A serine just ahead of the Gly-Gly motif in the target's C-terminal tail is the most distinctive residue of this site, offering hydrogen bonds through both its hydroxyl and its backbone. The target is the molybdopterin synthase sulfur carrier subunit from Chloroflexota, and the binder is an antibody Fv. Every structure and effect described here comes from a structure prediction model, with no binding measured.

Target sequence: MEAMSLNVRFFALYRERAGVSDESYTVPGDITVSSLVDIIRVRHPNLAPPEVSIVVAVNGDYASAEMKLLNGDDIALIPPVSGGLN

Starting design: VH: EVQLVESGGGLVQPGRSLRLSCTASGFTFSDYAMSWVRQAPGKGLEWVAEIEIEDLDYHTEYAESVKGRFTISRDDSKSIVYLQMNSLRTEDTALYYCTRNRLGDPSGPPQFHGAMEVWGKGTTVTVSS VL: DIQMTQSPSSVSASVGDRVTITCRASQSGFSVFNWYQQKPGKAPKLLIYADDKLQSGVPSRFSGSGSGTDFTLTISSLQPEDFASYFCQQDYLGIYTFGGGTKVEME

Predicted structure:
Amino acid sequence: MEAMSLNVRFFALYRERAGVSDESYTVPGDITVSSLVDIIRVRHPNLAPPEVSIVVAVNGDYASAEMKLLNGDDIALIPPVSGGLN
Amino acid sequence: EVQLVESGGGLVQPGRSLRLSCTASGFTFSDYAMSWVRQAPGKGLEWVAEIEIEDLDYHTEYAESVKGRFTISRDDSKSIVYLQMNSLRTEDTALYYCTRNRLGDPSGPPQFHGAMEVWGKGTTVTVSS
Amino acid sequence: DIQMTQSPSSVSASVGDRVTITCRASQSGFSVFNWYQQKPGKAPKLLIYADDKLQSGVPSRFSGSGSGTDFTLTISSLQPEDFASYFCQQDYLGIYTFGGGTKVEME
């Protein structure tokens, strides 16, 4: 089983709620964006309410939930602004 | 009618403090992020600070030029946004505008995009010895 | 540290001219661009938000375009009321940077 290390960056509100600006995750080598978000939510249960979708950018582009992650990917969690979730 | 009215500007010596207020009316104040933008005489625009709504933990952001010296805050019950300006410098001399951010687009990608949609007339701060 | 360049700093134009103003950021990603008009003695007025979206009440002769690091405001046929200063603004995840401004003046 091959694992990889991903660095996740937190911005603005998510940086405040997570208490860090970035964090390393050791994950399966074939992980998807949605599975990584699930792992992040376990480590940070107050990051966002369950009904809020966490927006993820990979290598500067917004990523789908099904996108598979690769070692060295630049991963950012993008917080909402007022009115953007409703 | 949507209005933003700034007050609290004046002439102060370097190193002193001022508190600006912006009274909002004509909209549901608690739904909108608010910002301060300044313009030095004869110069361009410079964003100063932003404060988000309660649902986003009243999250604040600051320009590097003011970080550590200025504090933005809001009182939703009074529909007022404040800018506490400490350790004022001559380069802080400007007309200070209160702005209401645009709401994000719920029909598009959910994450963005506040522009300064509504502007007050500004209040003048002059920092001089 | 993102740097922005707005050009030109001024332009002389006549009514009916097409005017193009450019902003360039030092890097792409995580940003949208907004455009404002300011007349002397007045507060700025939002024209374009989120790169290319026209603010309500703004005439359709104003348009925004661009991608990556290069963004433009275009006035397709300049009107007498369009002589003013124009500012681009980068919105990088709630951190805002204004361009230096472009003064559009009568030739």

HC and LC mark the binder's heavy and light chains, each numbered sequentially; residues without a chain label belong to the target. The parent is the best design so far.

At the start, all three heavy-chain CDRs meet Ser82. CDR-H2 also reaches the helix bearing Leu13, Glu16 and Arg17, while the light chain covers a hydrophobic patch around Phe11, Ala57 and Ile78.

## Design 1: HC 52, LC 30

HC p.Glu52Asn + LC p.Phe30Glu sharply reduces predicted binding. In the parent, HC Glu52 hydrogen-bonds to Ser82, and LC Phe30 rests against Ala57, Gly60 and Ala76. The variant has no reliable pose. A shortened hydrogen-bond partner or a charge on a nonpolar patch could each be responsible.

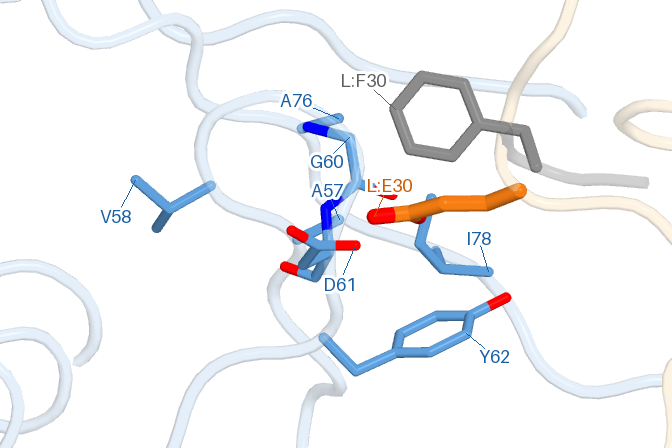
LC p.Phe30Glu is overlaid on the parent's pose near Ala57, Gly60 and Ala76, with the old side chain gray, the new one orange and target residues blue. In every panel, a dashed line is a polar contact in that particular model; some don't hold up in repeat predictions, and the text doesn't count them.

## Design 2: HC 110, HC 112

With HC p.Pro110Lys + HC p.Phe112Tyr, predicted binding is essentially unchanged. The old residues lie against Val55 and Tyr62, respectively; the new ones only graze Tyr62 and Val81. HC Gln111 trades its Val55 contact for a backbone hydrogen bond to Tyr62, which may offset the lost packing. The starting design remains the parent.

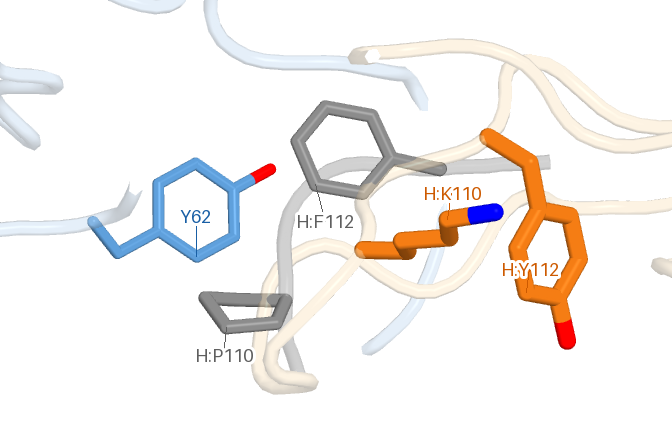
HC p.Pro110Lys + HC p.Phe112Tyr is shown near Tyr62, with the parent overlaid on the new pose.

## Design 3: HC 52, HC 112

HC p.Glu52Arg + HC p.Phe112Met makes the modelled interaction much weaker. The binder cannot be placed with confidence. Arginine probably cannot replace glutamate as a hydrogen-bond acceptor for Ser82, although removing the aromatic ring beside Tyr62 may also contribute.

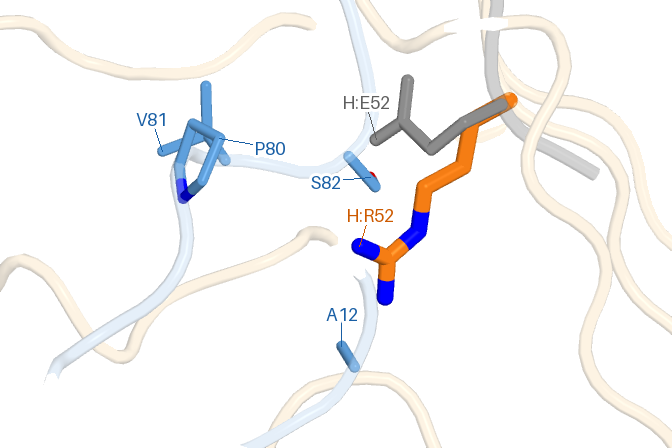
HC p.Glu52Arg is shown with Ala12, Pro80, Val81 and Ser82.

## Design 4: HC 56, HC 110

After HC p.Leu56Pro + HC p.Pro110Gln, predicted affinity decreases steeply. HC Leu56 normally bridges Leu13, Pro80 and Val81, and HC Pro110 meets Val55. No dependable pose emerges, but proline may both shrink that hydrophobic bridge and distort CDR-H2.

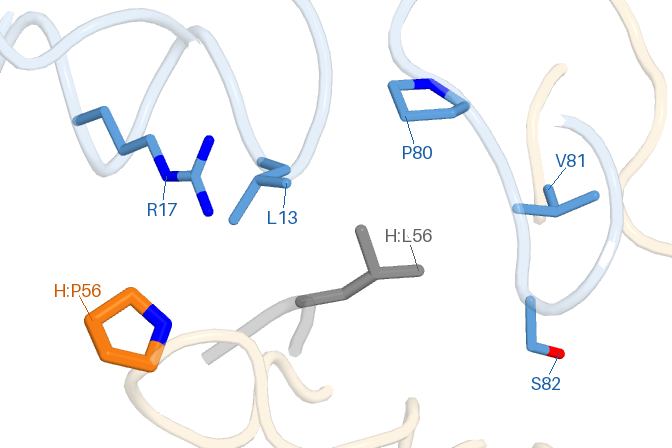
HC p.Leu56Pro is overlaid on the parent's pose beside Leu13, Pro80 and Val81.

## Design 5: HC 104, LC 93

HC p.Gly104Asn + LC p.Leu93Arg is predicted to diminish binding. In the parent, HC Gly104 pairs backbone to backbone with Ser82, and LC Leu93 covers Phe11 and Ile78. The new pose is uncertain. Asparagine may disfavor a backbone shape open to glycine, and arginine may be repelled by nearby Arg15.

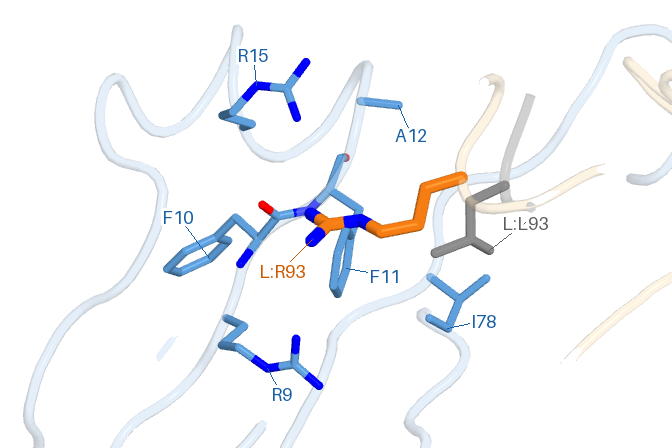
LC p.Leu93Arg is overlaid on the parent's pose near Arg9, Phe11, Arg15 and Ile78.

## Design 6: HC 55, LC 93

HC p.Asp55Glu + LC p.Leu93Asp greatly improves predicted binding. LC Asp93 gives up Ile78 but keeps Phe11, adding a hydrogen bond to the Ala12 backbone and a salt bridge to Arg15. A short carboxylate appears to suit this polar rim of the hydrophobic patch. HC Glu55 reaches Leu85, whereas the shorter aspartate only brushes Arg17.

Nearby, LC Tyr92 gains a hydrogen bond to Arg9 and contact with Phe11, while LC Phe30 shifts from Gly60 to Tyr62. Neither swap can be credited alone, and both carry forward in the new parent.

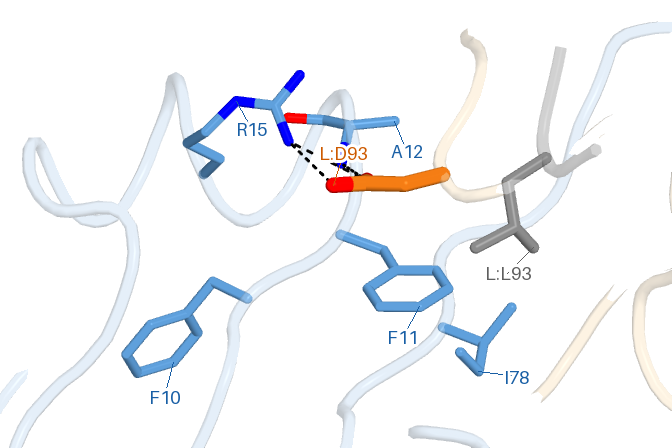
LC p.Leu93Asp is shown with Phe11, Ala12, Arg15 and Ile78.

## Design 7: HC 57, HC 113

With HC p.Asp57Tyr + HC p.His113Tyr, the modelled interaction gets far weaker. The parent's HC Asp57 touches Leu13 and forms a salt bridge with Arg17, while HC His113 sits against Val81. Without a trustworthy pose, lost charge pairing and crowding are both plausible causes.

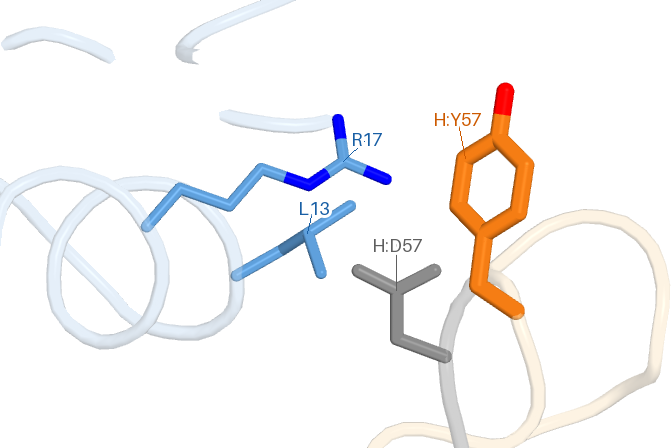
HC p.Asp57Tyr is shown beside Leu13 and Arg17.

## Design 8: HC 57, HC 110

HC p.Asp57Trp + HC p.Pro110Ile greatly decreases predicted affinity. Again the pose is unresolved. HC Pro110 only skims Tyr62 and Pro80 in this parent, so suspicion falls on replacing the acidic partner of Arg17 with a bulky ring, as in design 7. Neither design isolates that change.

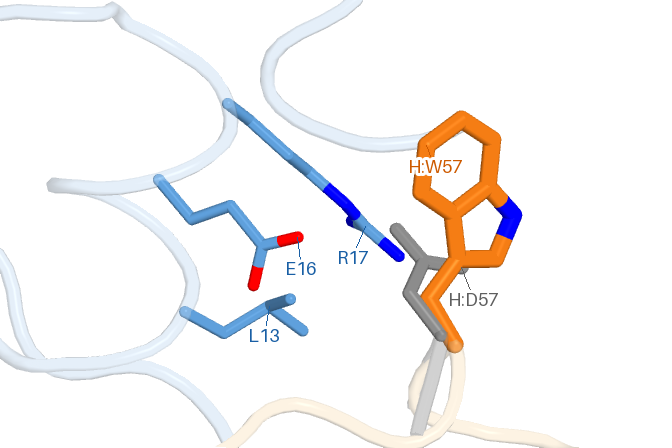
HC p.Asp57Trp is overlaid on the parent's pose near Leu13, Glu16 and Arg17.

## Design 9: HC 53, HC 105

HC p.Ile53Arg + HC p.Asp105Tyr is predicted to diminish binding severely. HC Ile53 ordinarily leans on Ser82, and HC Asp105 lightly touches Gly83. Larger side chains may not fit around the tail, though there is no reliable pose to confirm this.

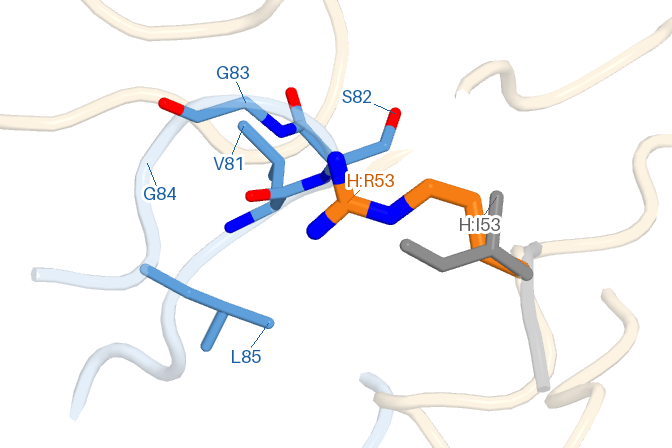
HC p.Ile53Arg is overlaid on the parent's pose along the tail from Val81 to Leu85.

## Design 10: HC 113, LC 93

For HC p.His113Pro + LC p.Asp93Pro, predicted binding is reduced. HC Pro113 keeps only a faint contact with Val81. LC Pro93 lies against Phe11 and Ile78 but loses the bonds to Ala12 and Arg15. Added packing, including LC Phe30 against Gly60 and Ala76, apparently does not compensate.

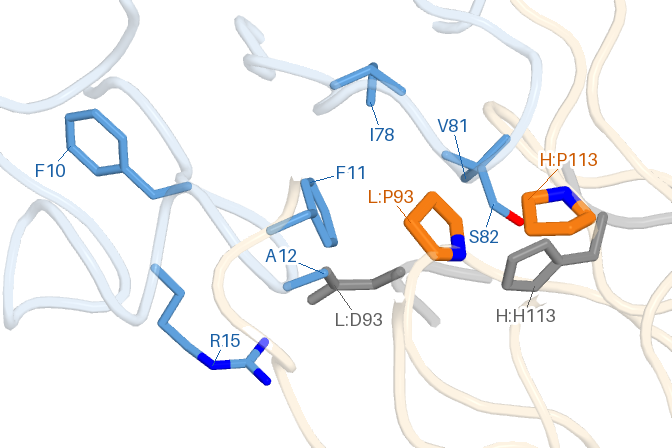
HC p.His113Pro + LC p.Asp93Pro is shown with Phe11, Ala12, Arg15, Ile78 and Val81.

## Design 11: HC 55, HC 112

HC p.Glu55Gln + HC p.Phe112Tyr weakens the modelled interaction. HC Gln55 still meets Leu85, and HC Tyr112 grazes Val81 just as the parent's phenylalanine does. LC Phe30 moves from Tyr62 toward Arg9, Gly60 and Ala76. These contacts do not clearly explain the loss.

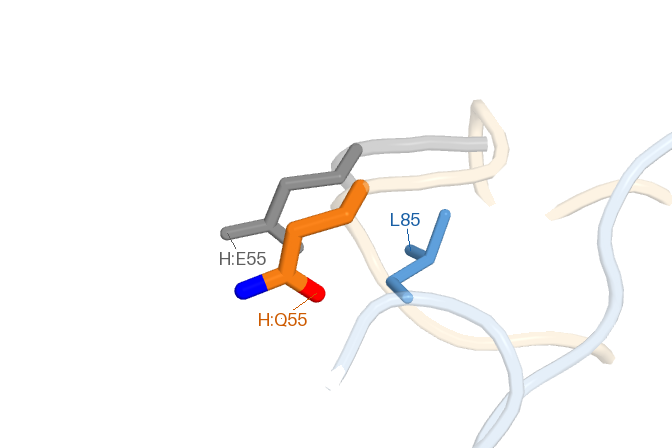
HC p.Glu55Gln is shown next to Leu85.

## Design 12: HC 31, HC 103

Following HC p.Asp31Phe + HC p.Leu103Tyr, predicted affinity falls sharply. In the parent, HC Asp31 just reaches Ser82 and HC Leu103 rests on Gly83. The variant finds no convincing pose, perhaps because aromatic rings crowd the space holding the tail.

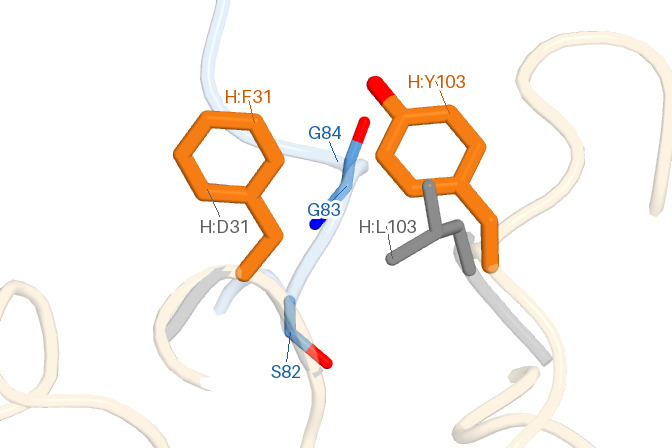
HC p.Asp31Phe + HC p.Leu103Tyr is overlaid on the parent's pose beside Ser82, Gly83 and Gly84.

## Design 13: HC 32, HC 59

HC p.Tyr32Asn + HC p.His59Leu leaves predicted binding much reduced. HC position 32 has only marginal contact with Ser82 either way. HC Leu59 stays against Ala12 and Glu16 but lacks histidine's hydrogen bond to Glu16 and its Leu13 contact. The disturbance seems to spread: HC Leu56 also leaves Leu13, and HC Glu52 loses its bond to the Ser82 backbone.

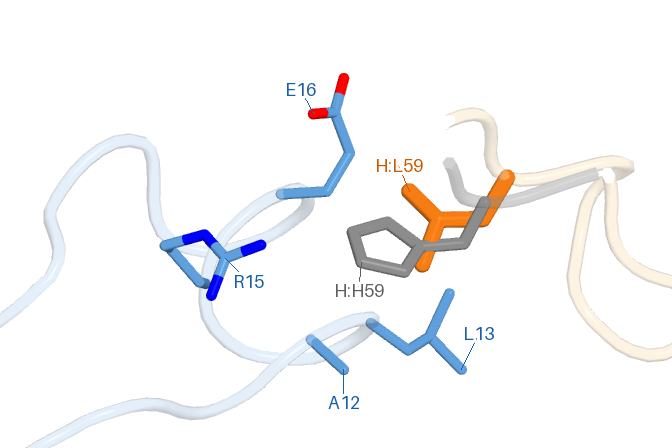
HC p.His59Leu is shown with Ala12, Leu13, Arg15 and Glu16.

## Design 14: HC 55, LC 93

With HC p.Glu55Asp + LC p.Asp93Phe, predicted affinity decreases. HC Asp55 no longer reaches Leu85. LC Phe93 covers Phe11, Ile78 and Pro79 but forfeits the bonds to Ala12 and Arg15. The hydrogen bonds from LC Tyr92 to Arg9 and from HC Ala33 to Ser82 also disappear, suggesting that broader hydrophobic coverage is a poor trade here.

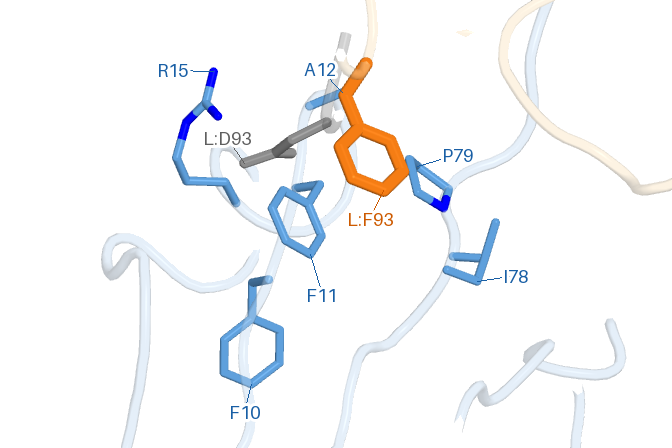
LC p.Asp93Phe is shown with Phe11, Arg15, Ile78 and Pro79.

## Design 15: HC 110, HC 112

HC p.Pro110Lys + HC p.Phe112Arg is predicted to boost binding. Where phenylalanine merely brushes Val81, HC Arg112 lies along Ile78 and Pro80. It forms no salt bridge, so its long, flexible side chain probably serves as a packing surface. HC Pro106 gains Asn86 and LC Phe30 regains Gly60, while HC His113 loses its packing against Val81.

HC Lys110 hardly contacts Tyr62 and also appears in the neutral design 2, making arginine the likelier, though unproven, contributor. Both swaps pass into the new parent.

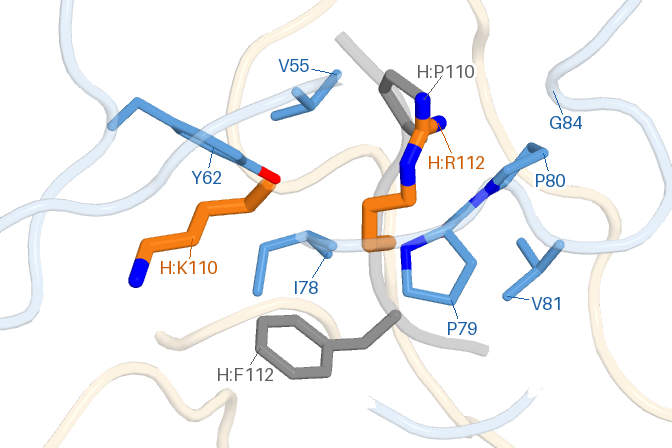
HC p.Pro110Lys + HC p.Phe112Arg is shown with Tyr62, Ile78, Pro80 and Val81.

## Design 16: HC 112, LC 93

After HC p.Arg112Phe + LC p.Asp93Phe, the modelled interaction is far weaker. HC Phe112 loses Ile78 and Pro80, returning to a glancing contact with Val81. LC Phe93 again exchanges the Ala12 and Arg15 bonds for Ile78 and Pro79. The two losses probably add together.

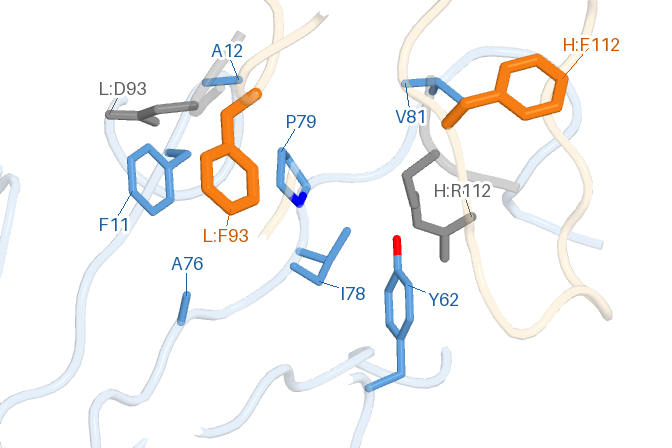
HC p.Arg112Phe + LC p.Asp93Phe is shown with Phe11, Ile78, Pro79 and Val81.

## What the predictions favor

Design 15 is the best overall, combining HC p.Asp55Glu + HC p.Pro110Lys + HC p.Phe112Arg + LC p.Leu93Asp. Its interface is confidently modelled, and its predicted binding is greatly improved over the start.

Final design: VH: EVQLVESGGGLVQPGRSLRLSCTASGFTFSDYAMSWVRQAPGKGLEWVAEIEIEELDYHTEYAESVKGRFTISRDDSKSIVYLQMNSLRTEDTALYYCTRNRLGDPSGPKQRHGAMEVWGKGTTVTVSS VL: DIQMTQSPSSVSASVGDRVTITCRASQSGFSVFNWYQQKPGKAPKLLIYADDKLQSGVPSRFSGSGSGTDFTLTISSLQPEDFASYFCQQDYDGIYTFGGGTKVEME

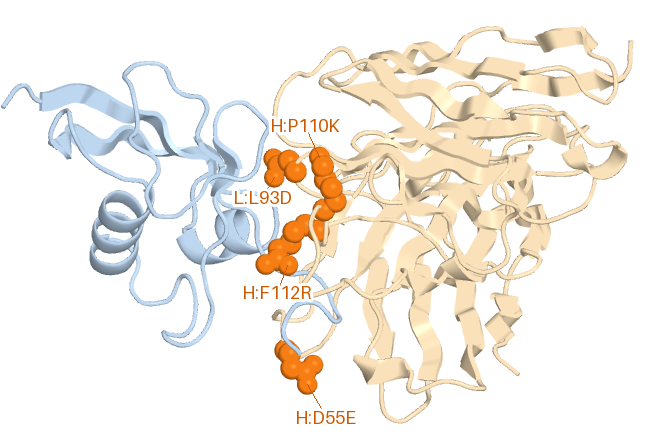
The final complex shows the target in pale blue and the binder in pale orange, with side chains that differ from the start as orange spheres.

Because the swaps come in pairs, preferences at single positions are inferences. Around Ser82 and the tail, the predictions favor a hydrogen-bond acceptor at HC Glu52, backbone bonds from HC Ala33 and HC Gly104, and aliphatic packing from HC Ile53, HC Leu56 and HC Leu103. Along the helix, they favor polar partners: HC Asp57 for Arg17, HC His59 for Glu16, and both HC Glu61 and LC Asp93 for Arg15. Aromatic LC Phe30 and LC Tyr92 cover the Phe11 patch, and the long HC Arg112 reaches Ile78 and Pro80. Glutamate is the tentative choice at HC 55.

The predictions disfavor extra bulk around the tail, proline at HC 56, a charge at LC 30, and trading the helix's salt bridges and hydrogen bonds for hydrophobic contact.